User: The target is ATP synthase subunit delta from Mucispirillum.

Target sequence: MSNNTIARRYAGAFFSYINQNHASSAAKIWEEFSALASLCSTSSDFANVIKNPTISNDEKLAIFSALKKSGRISDELYKFIAVLIEKKRLTLFADIEKSVQQFIMEAENKVEAEAVFAEAANDAVKKELVKRLEHLTGKTIVLKDKIDPSVIGGVKVKLGSRLYDATIKGQLDKLKASLI

Starting minibinder: PSELYRKLHNAMVKYLIGILERDMDKVEEALEEIKEILIEIAREYGLDVDSVDKLVDFMRKQAEEEIQ

A model of the two together, with the target as the first chain:
Amino acid sequence: MSNNTIARRYAGAFFSYINQNHASSAAKIWEEFSALASLCSTSSDFANVIKNPTISNDEKLAIFSALKKSGRISDELYKFIAVLIEKKRLTLFADIEKSVQQFIMEAENKVEAEAVFAEAANDAVKKELVKRLEHLTGKTIVLKDKIDPSVIGGVKVKLGSRLYDATIKGQLDKLKASLI
Amino acid sequence: PSELYRKLHNAMVKYLIGILERDMDKVEEALEEIKEILIEIAREYGLDVDSVDKLVDFMRKQAEEEIQ
């Protein structure tokens, strides 16, 4: 069984438990989890706690207990981490958090869209694009945008596996390719 | 000059929105705007206006294919 499959199982169980039993605090719990997962990438000391098998379970628990006492993590997140430590799955911490984010997006009926603009789009343009993508998909759109002047004018939108290229460069390139 | 490119950007977005809504009337409206803006840009910089019609016709066919 792959690490991704194992991580998804832990994430699904934790996600379901929190939503069923702690719904009012769920958003805070997910924010805490995301903040700790970010530390895996930004702090070598935290990454060592996660990865190093020579650090005892009691030492790991003491670190996370201190984070709970300081108010940085809730009791529910601490308890889940304690299970991961006991089951020797703490090394999957970041993968589990990534899977929880996917469950959150699915439960919120959300889909990510990436938009590449030729120049900075004002908020009105972005809001109109989001509104139409939401109407098309029946889902809430999480828009990520960036600027690439080389497309000359317009916008290119990736929505899942679909690509909508409404840029001057893209249309010119397609026209040239079609003239053979 | 920057106003023309801003208008072009907005018309291209309208074209995309028309496709996403499967609304060929909106697509045609956007294409007329795109054509007018591209002709004005071409005249300002002394570029070939005939290429504008070819591009707009191509974009119309692309939109028809996408909607159907």

Advisor: All structures and binding outcomes here are computed rather than measured.

User: Does changing binder asparagine 10 to aspartate, glutamate 21 to tyrosine and leucine 55 to phenylalanine strengthen its hold on the target?

Advisor: Yes, predicted binding strengthens, making this the current lead. Binder Phe55 keeps target Gln171 and Leu172 and trades Leu175 for Ile168, a largely hydrophobic patch that may suit a ring. Binder Tyr21 gives up a salt bridge to target Arg132 but still lies against it and hydrogen-bonds to Glu128. Binder Asp10 makes no lasting contact. No single substitution can be credited.

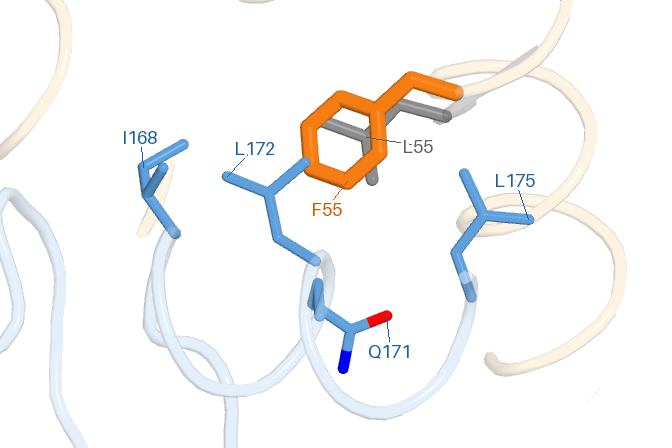
Binder leucine 55 (gray) to phenylalanine (orange), beside target Ile168, Gln171, Leu172 and Leu175 (blue). Only one of the repeated predictions is pictured each time, with dashes for its possible hydrogen bonds; some don't hold up in repeat predictions, and the text doesn't count them.

User: After changing tyrosine 5 to arginine and histidine 9 to threonine, how well does the current lead bind?

Advisor: Probably better than before, by prediction, so both carry forward. Binder Arg5 forms a salt bridge with target Glu119, which tyrosine only grazed, while binder Arg6 loses its own. The smaller Thr9 leaves target Phe117 and Ala118 but preserves the hydrogen bond to Gly154's backbone. Binder Asp10 now hydrogen-bonds to target Asn122's backbone.

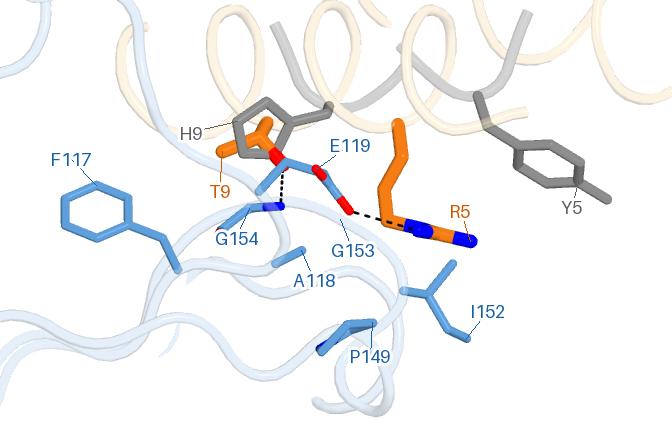
Binder histidine 9 to threonine and tyrosine 5 to arginine, near target Phe117, Glu119 and Gly154.

User: Comment on whether phenylalanine 58 to methionine favours or disfavours binding.

Advisor: It disfavours predicted binding, so Phe58 stays. From the binder's third helix, both side chains meet target Lys174 and Leu175, and methionine adds Gln171. A rigid ring may cover this surface better than a flexible chain.

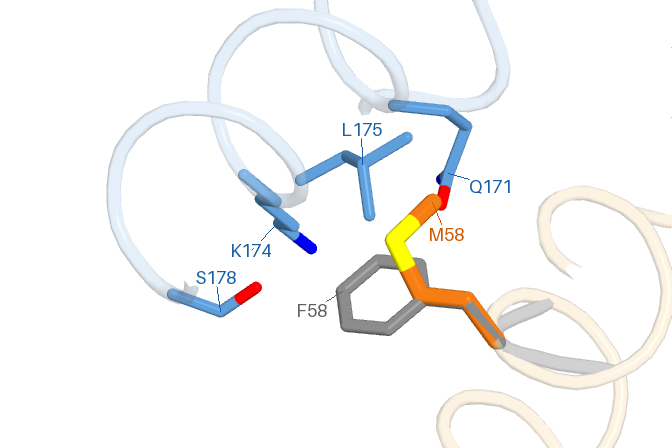
Binder phenylalanine 58 to methionine, beside target Gln171, Lys174 and Leu175.

User: Do isoleucine 17 to arginine and glutamine 62 to asparagine strengthen the binder's hold?

Advisor: No, modelled binding gets much weaker, and both are dropped. Binder Arg17 keeps target Glu128 but loses isoleucine's contact with Leu129, while binder Asn62 gains a hydrogen bond to target Gln171. Replacing hydrophobic packing with a charge may be the cost, though this trial cannot separate the substitutions.

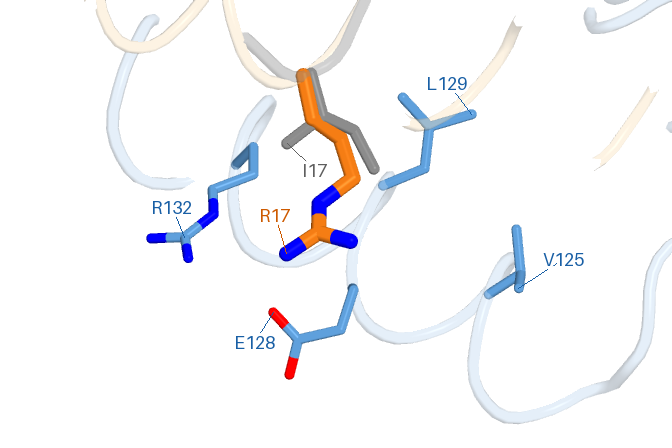
Binder isoleucine 17 to arginine, near target Glu128, Leu129 and Arg132.

User: After arginine 5 to histidine, leucine 20 to tyrosine and phenylalanine 55 to leucine, how well does it bind?

Advisor: Much less well, the prediction suggests, so the current lead stands. Binder His5 touches target Glu119 without the salt bridge. Binder Leu20 sits against target Arg132, Leu133 and Tyr164, whereas the bulkier tyrosine shifts to His135 and Leu136, forming hydrogen bonds there. Binder Leu55 keeps phenylalanine's partners. The new bonds apparently cannot offset the combined losses.

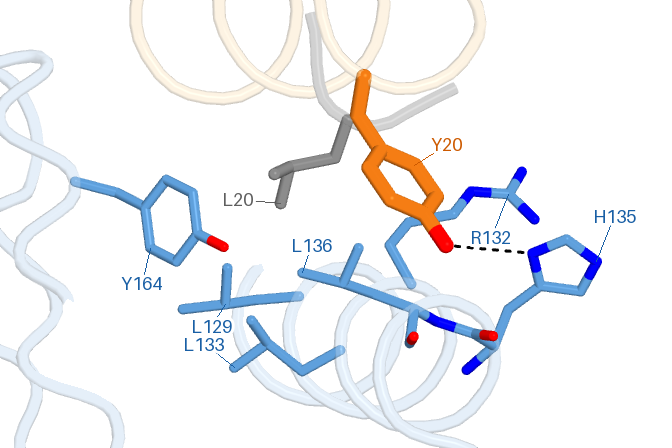
Binder leucine 20 to tyrosine, among target Arg132, Leu133, His135, Leu136 and Tyr164.

User: Do arginine 5 to lysine, aspartate 10 to tyrosine and isoleucine 17 to valine favour or disfavour binding?

Advisor: They strongly disfavour computed binding, and none is kept. Binder Lys5, though still positive, loses the salt bridge to target Glu119. Binder Tyr10 rests on target Val125 and hydrogen-bonds to Asn122, but no longer to its backbone. The shorter Val17 exchanges target Glu128 and Leu129 for Arg132. Even conservative substitutions can change what a side chain reaches.

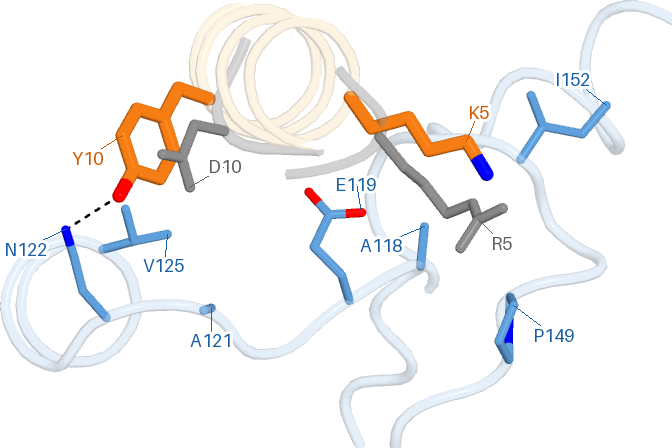
Binder aspartate 10 to tyrosine and arginine 5 to lysine, near target Glu119, Asn122 and Val125.

User: Does tyrosine 21 to serine strengthen the binder's hold?

Advisor: Yes, it strengthens predicted binding and joins the current lead. Tyrosine hydrogen-bonds to target Glu128 and leans on Arg132, while serine merely brushes Arg132. These contacts do not explain the gain.

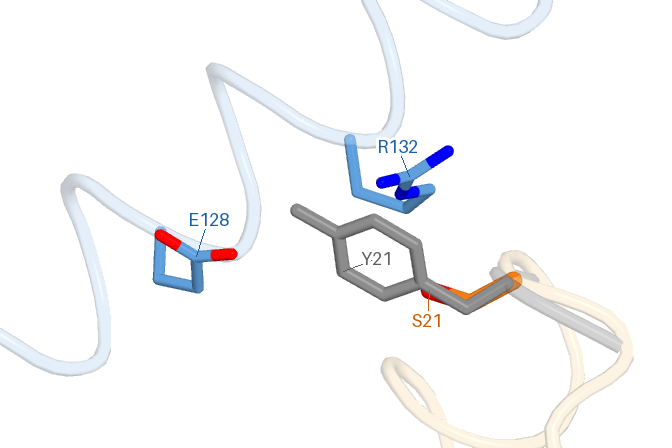
Binder tyrosine 21 to serine, beside target Glu128 and Arg132.

User: After arginine 6 to valine, lysine 54 to isoleucine and methionine 59 to leucine, how well does it bind?

Advisor: It is expected to bind about as well as before, so none is adopted. Binder positions 6 and 59 still meet target Glu119 and Gln171 respectively, and binder Ile54 only skims target Leu175.

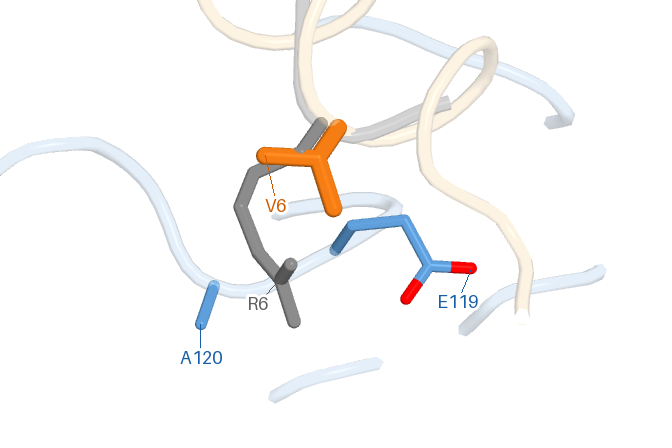
Binder arginine 6 to valine, beside target Glu119 and Ala120.

User: Comment on whether arginine 6 to valine alone favours or disfavours binding.

Advisor: It does neither in the prediction, and Arg6 stays. Contact with target Glu119 becomes marginal, perhaps tolerably because binder Arg5 supplies the salt bridge.

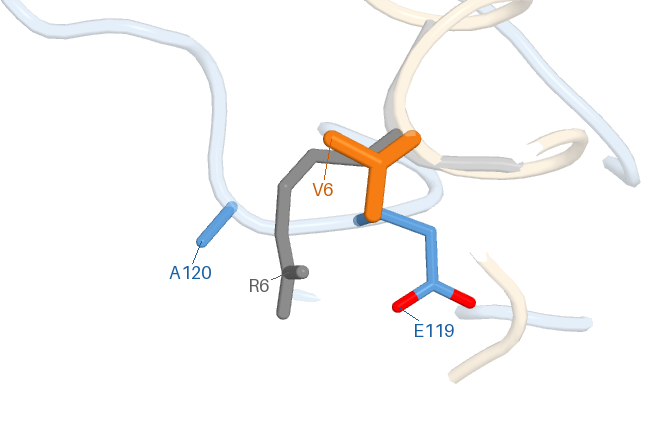
Binder arginine 6 to valine, with target Glu119 and Ala120.

User: Does isoleucine 34 to valine strengthen the hold?

Advisor: No, modelled binding stays roughly where it was, and Ile34 remains. Neither side chain, on the binder's second helix, steadily touches the target.

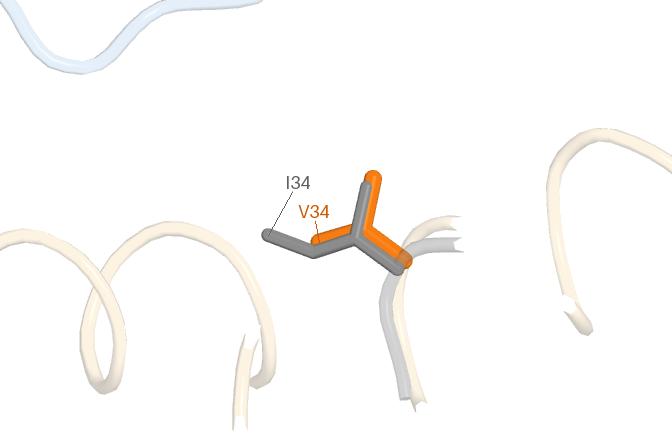
Binder isoleucine 34 to valine, with no target residue close enough to draw.

User: After serine 51 to glycine, how well does it bind?

Advisor: Probably about as well as before, by prediction, so Ser51 stays. This third-helix position makes no lasting target contact either way.

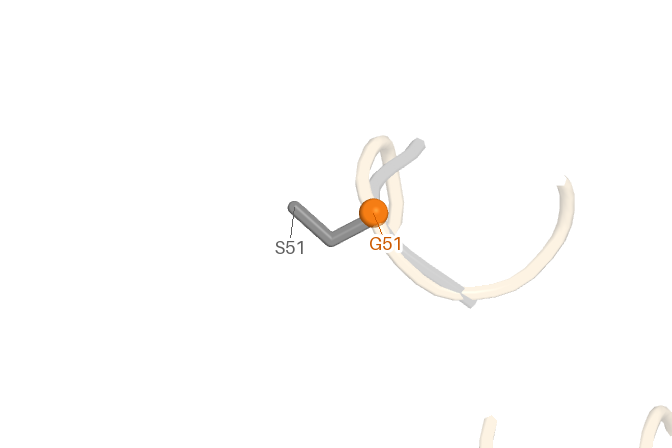
Binder serine 51 to glycine, with no target residue nearby.

User: Do arginine 5 to glycine, valine 13 to alanine and phenylalanine 55 to tyrosine favour or disfavour binding?

Advisor: They strongly disfavour predicted binding and are discarded. Binder Gly5 cannot form the salt bridge to target Glu119. Binder Val13 nestles among target Phe117, Val125, Leu129 and Val155, a hydrophobic pocket that alanine probably underfills. Binder Tyr55 retains its neighbours and adds a hydrogen bond to target Ile168's backbone. Each substitution's share of the loss is unknown.

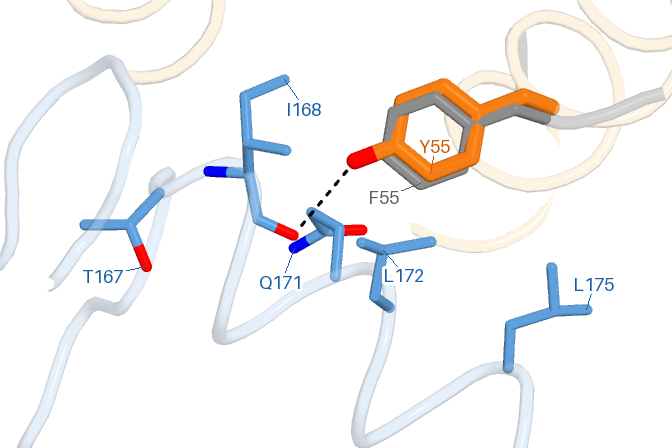
Binder phenylalanine 55 to tyrosine, beside target Ile168, Gln171 and Leu172.

User: Do arginine 6 to valine and methionine 59 to leucine strengthen the hold as a pair?

Advisor: No, computed binding stays about level, and the current lead is unchanged. Target Glu119 and Gln171 remain in contact, and binder Met12 loses target Thr167 without evident cost.

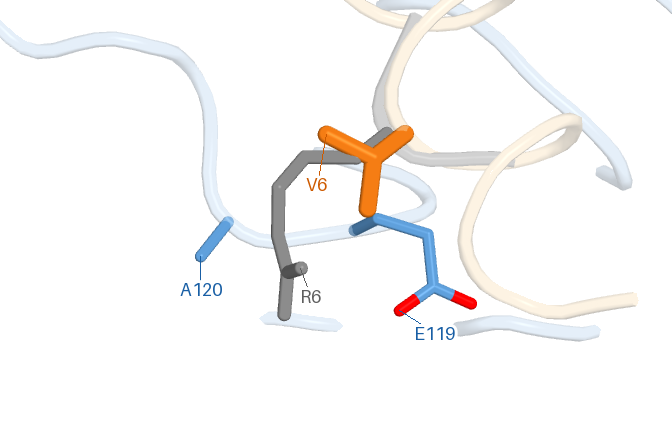
Binder arginine 6 to valine, near target Glu119 and Ala120.

User: After glutamate 29 to arginine, how well does it bind?

Advisor: Expected binding is much as before, so Glu29 remains. The charge reverses at a second-helix position where neither residue engages the target.

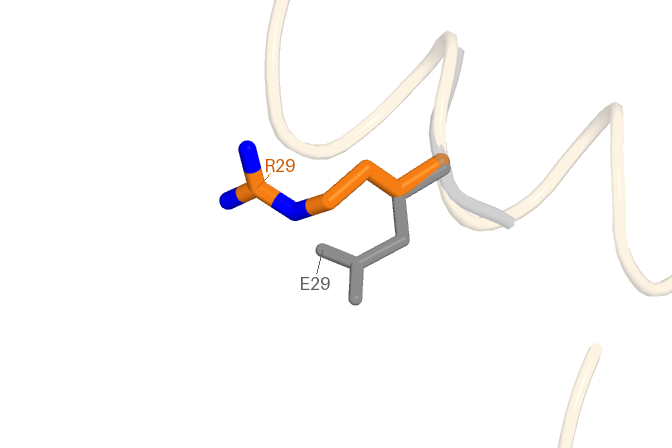
Binder glutamate 29 to arginine, with no target residue in range.

User: Comment on whether serine 2 to histidine, aspartate 10 to phenylalanine and valine 13 to methionine favour or disfavour binding.

Advisor: They strongly disfavour modelled binding, and none carries forward. Binder Phe10 keeps target Val125 but cannot hydrogen-bond to Asn122. Binder Met13 loses target Phe117 and Leu129, suggesting that a longer chain fits the pocket poorly. Binder position 2 only grazes target Glu119 either way.

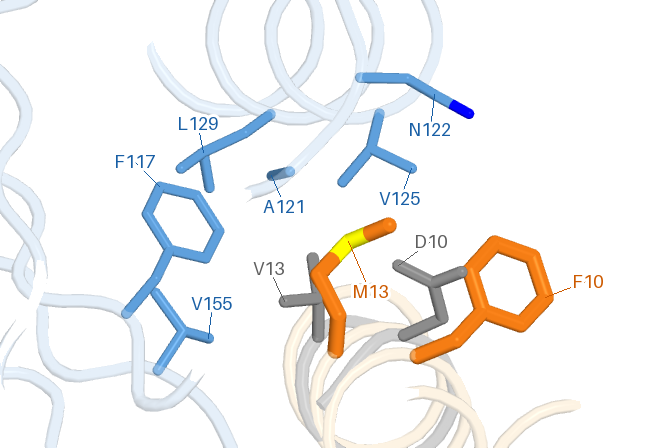
Binder valine 13 to methionine and aspartate 10 to phenylalanine, near target Phe117, Asn122, Val125 and Leu129.

User: Which design is best overall, and what does this target want?

Advisor: The best design is the current lead: PSELRRKLTDAMVKYLIGILSRDMDKVEEALEEIKEILIEIAREYGLDVDSVDKFVDFMRKQAEEEIQ

It carries Arg5, Thr9, Asp10, Ser21 and Phe55, and is predicted to bind far better than the start, with a confidently modelled interface.

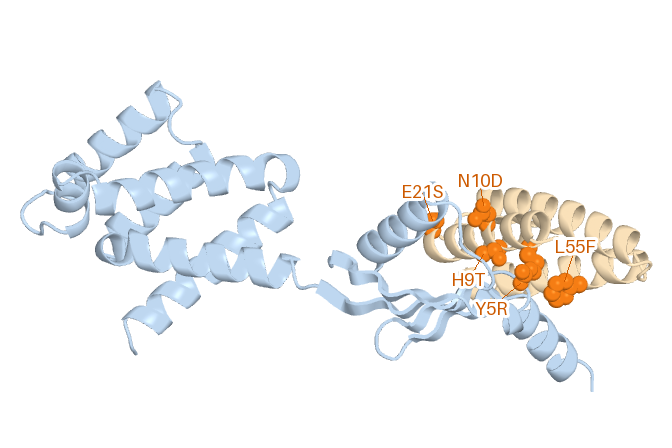
The final complex, with the target pale blue, the binder pale orange and changed side chains as orange spheres.

The predictions favour a hydrophobic face on the binder's first helix: Leu8 and Met12 against target Ile168, compact Val13 in the target's Phe117 pocket, Leu16 and Ile17 against target Leu129, and Leu20 against target Leu133 and Tyr164. On the third helix they favour aromatic Phe58 over target Lys174 and Leu175, and possibly Phe55 over target Ile168 and Leu172.

Favoured designs also pair binder Arg5 with target Glu119, and binder Thr9 and Asp10 with the backbones of target Gly154 and Asn122, although none is tested alone. At binder position 21, small serine is preferred to tyrosine, while positions 6, 29, 34, 51, 54 and 59 tolerate the substitutions tried.

The predictions argue against methionine at binder position 58. Less certainly, because the substitutions come in groups, they argue against replacing Arg5 or Ile17, resizing Val13, or placing aromatic rings at positions 10 and 20.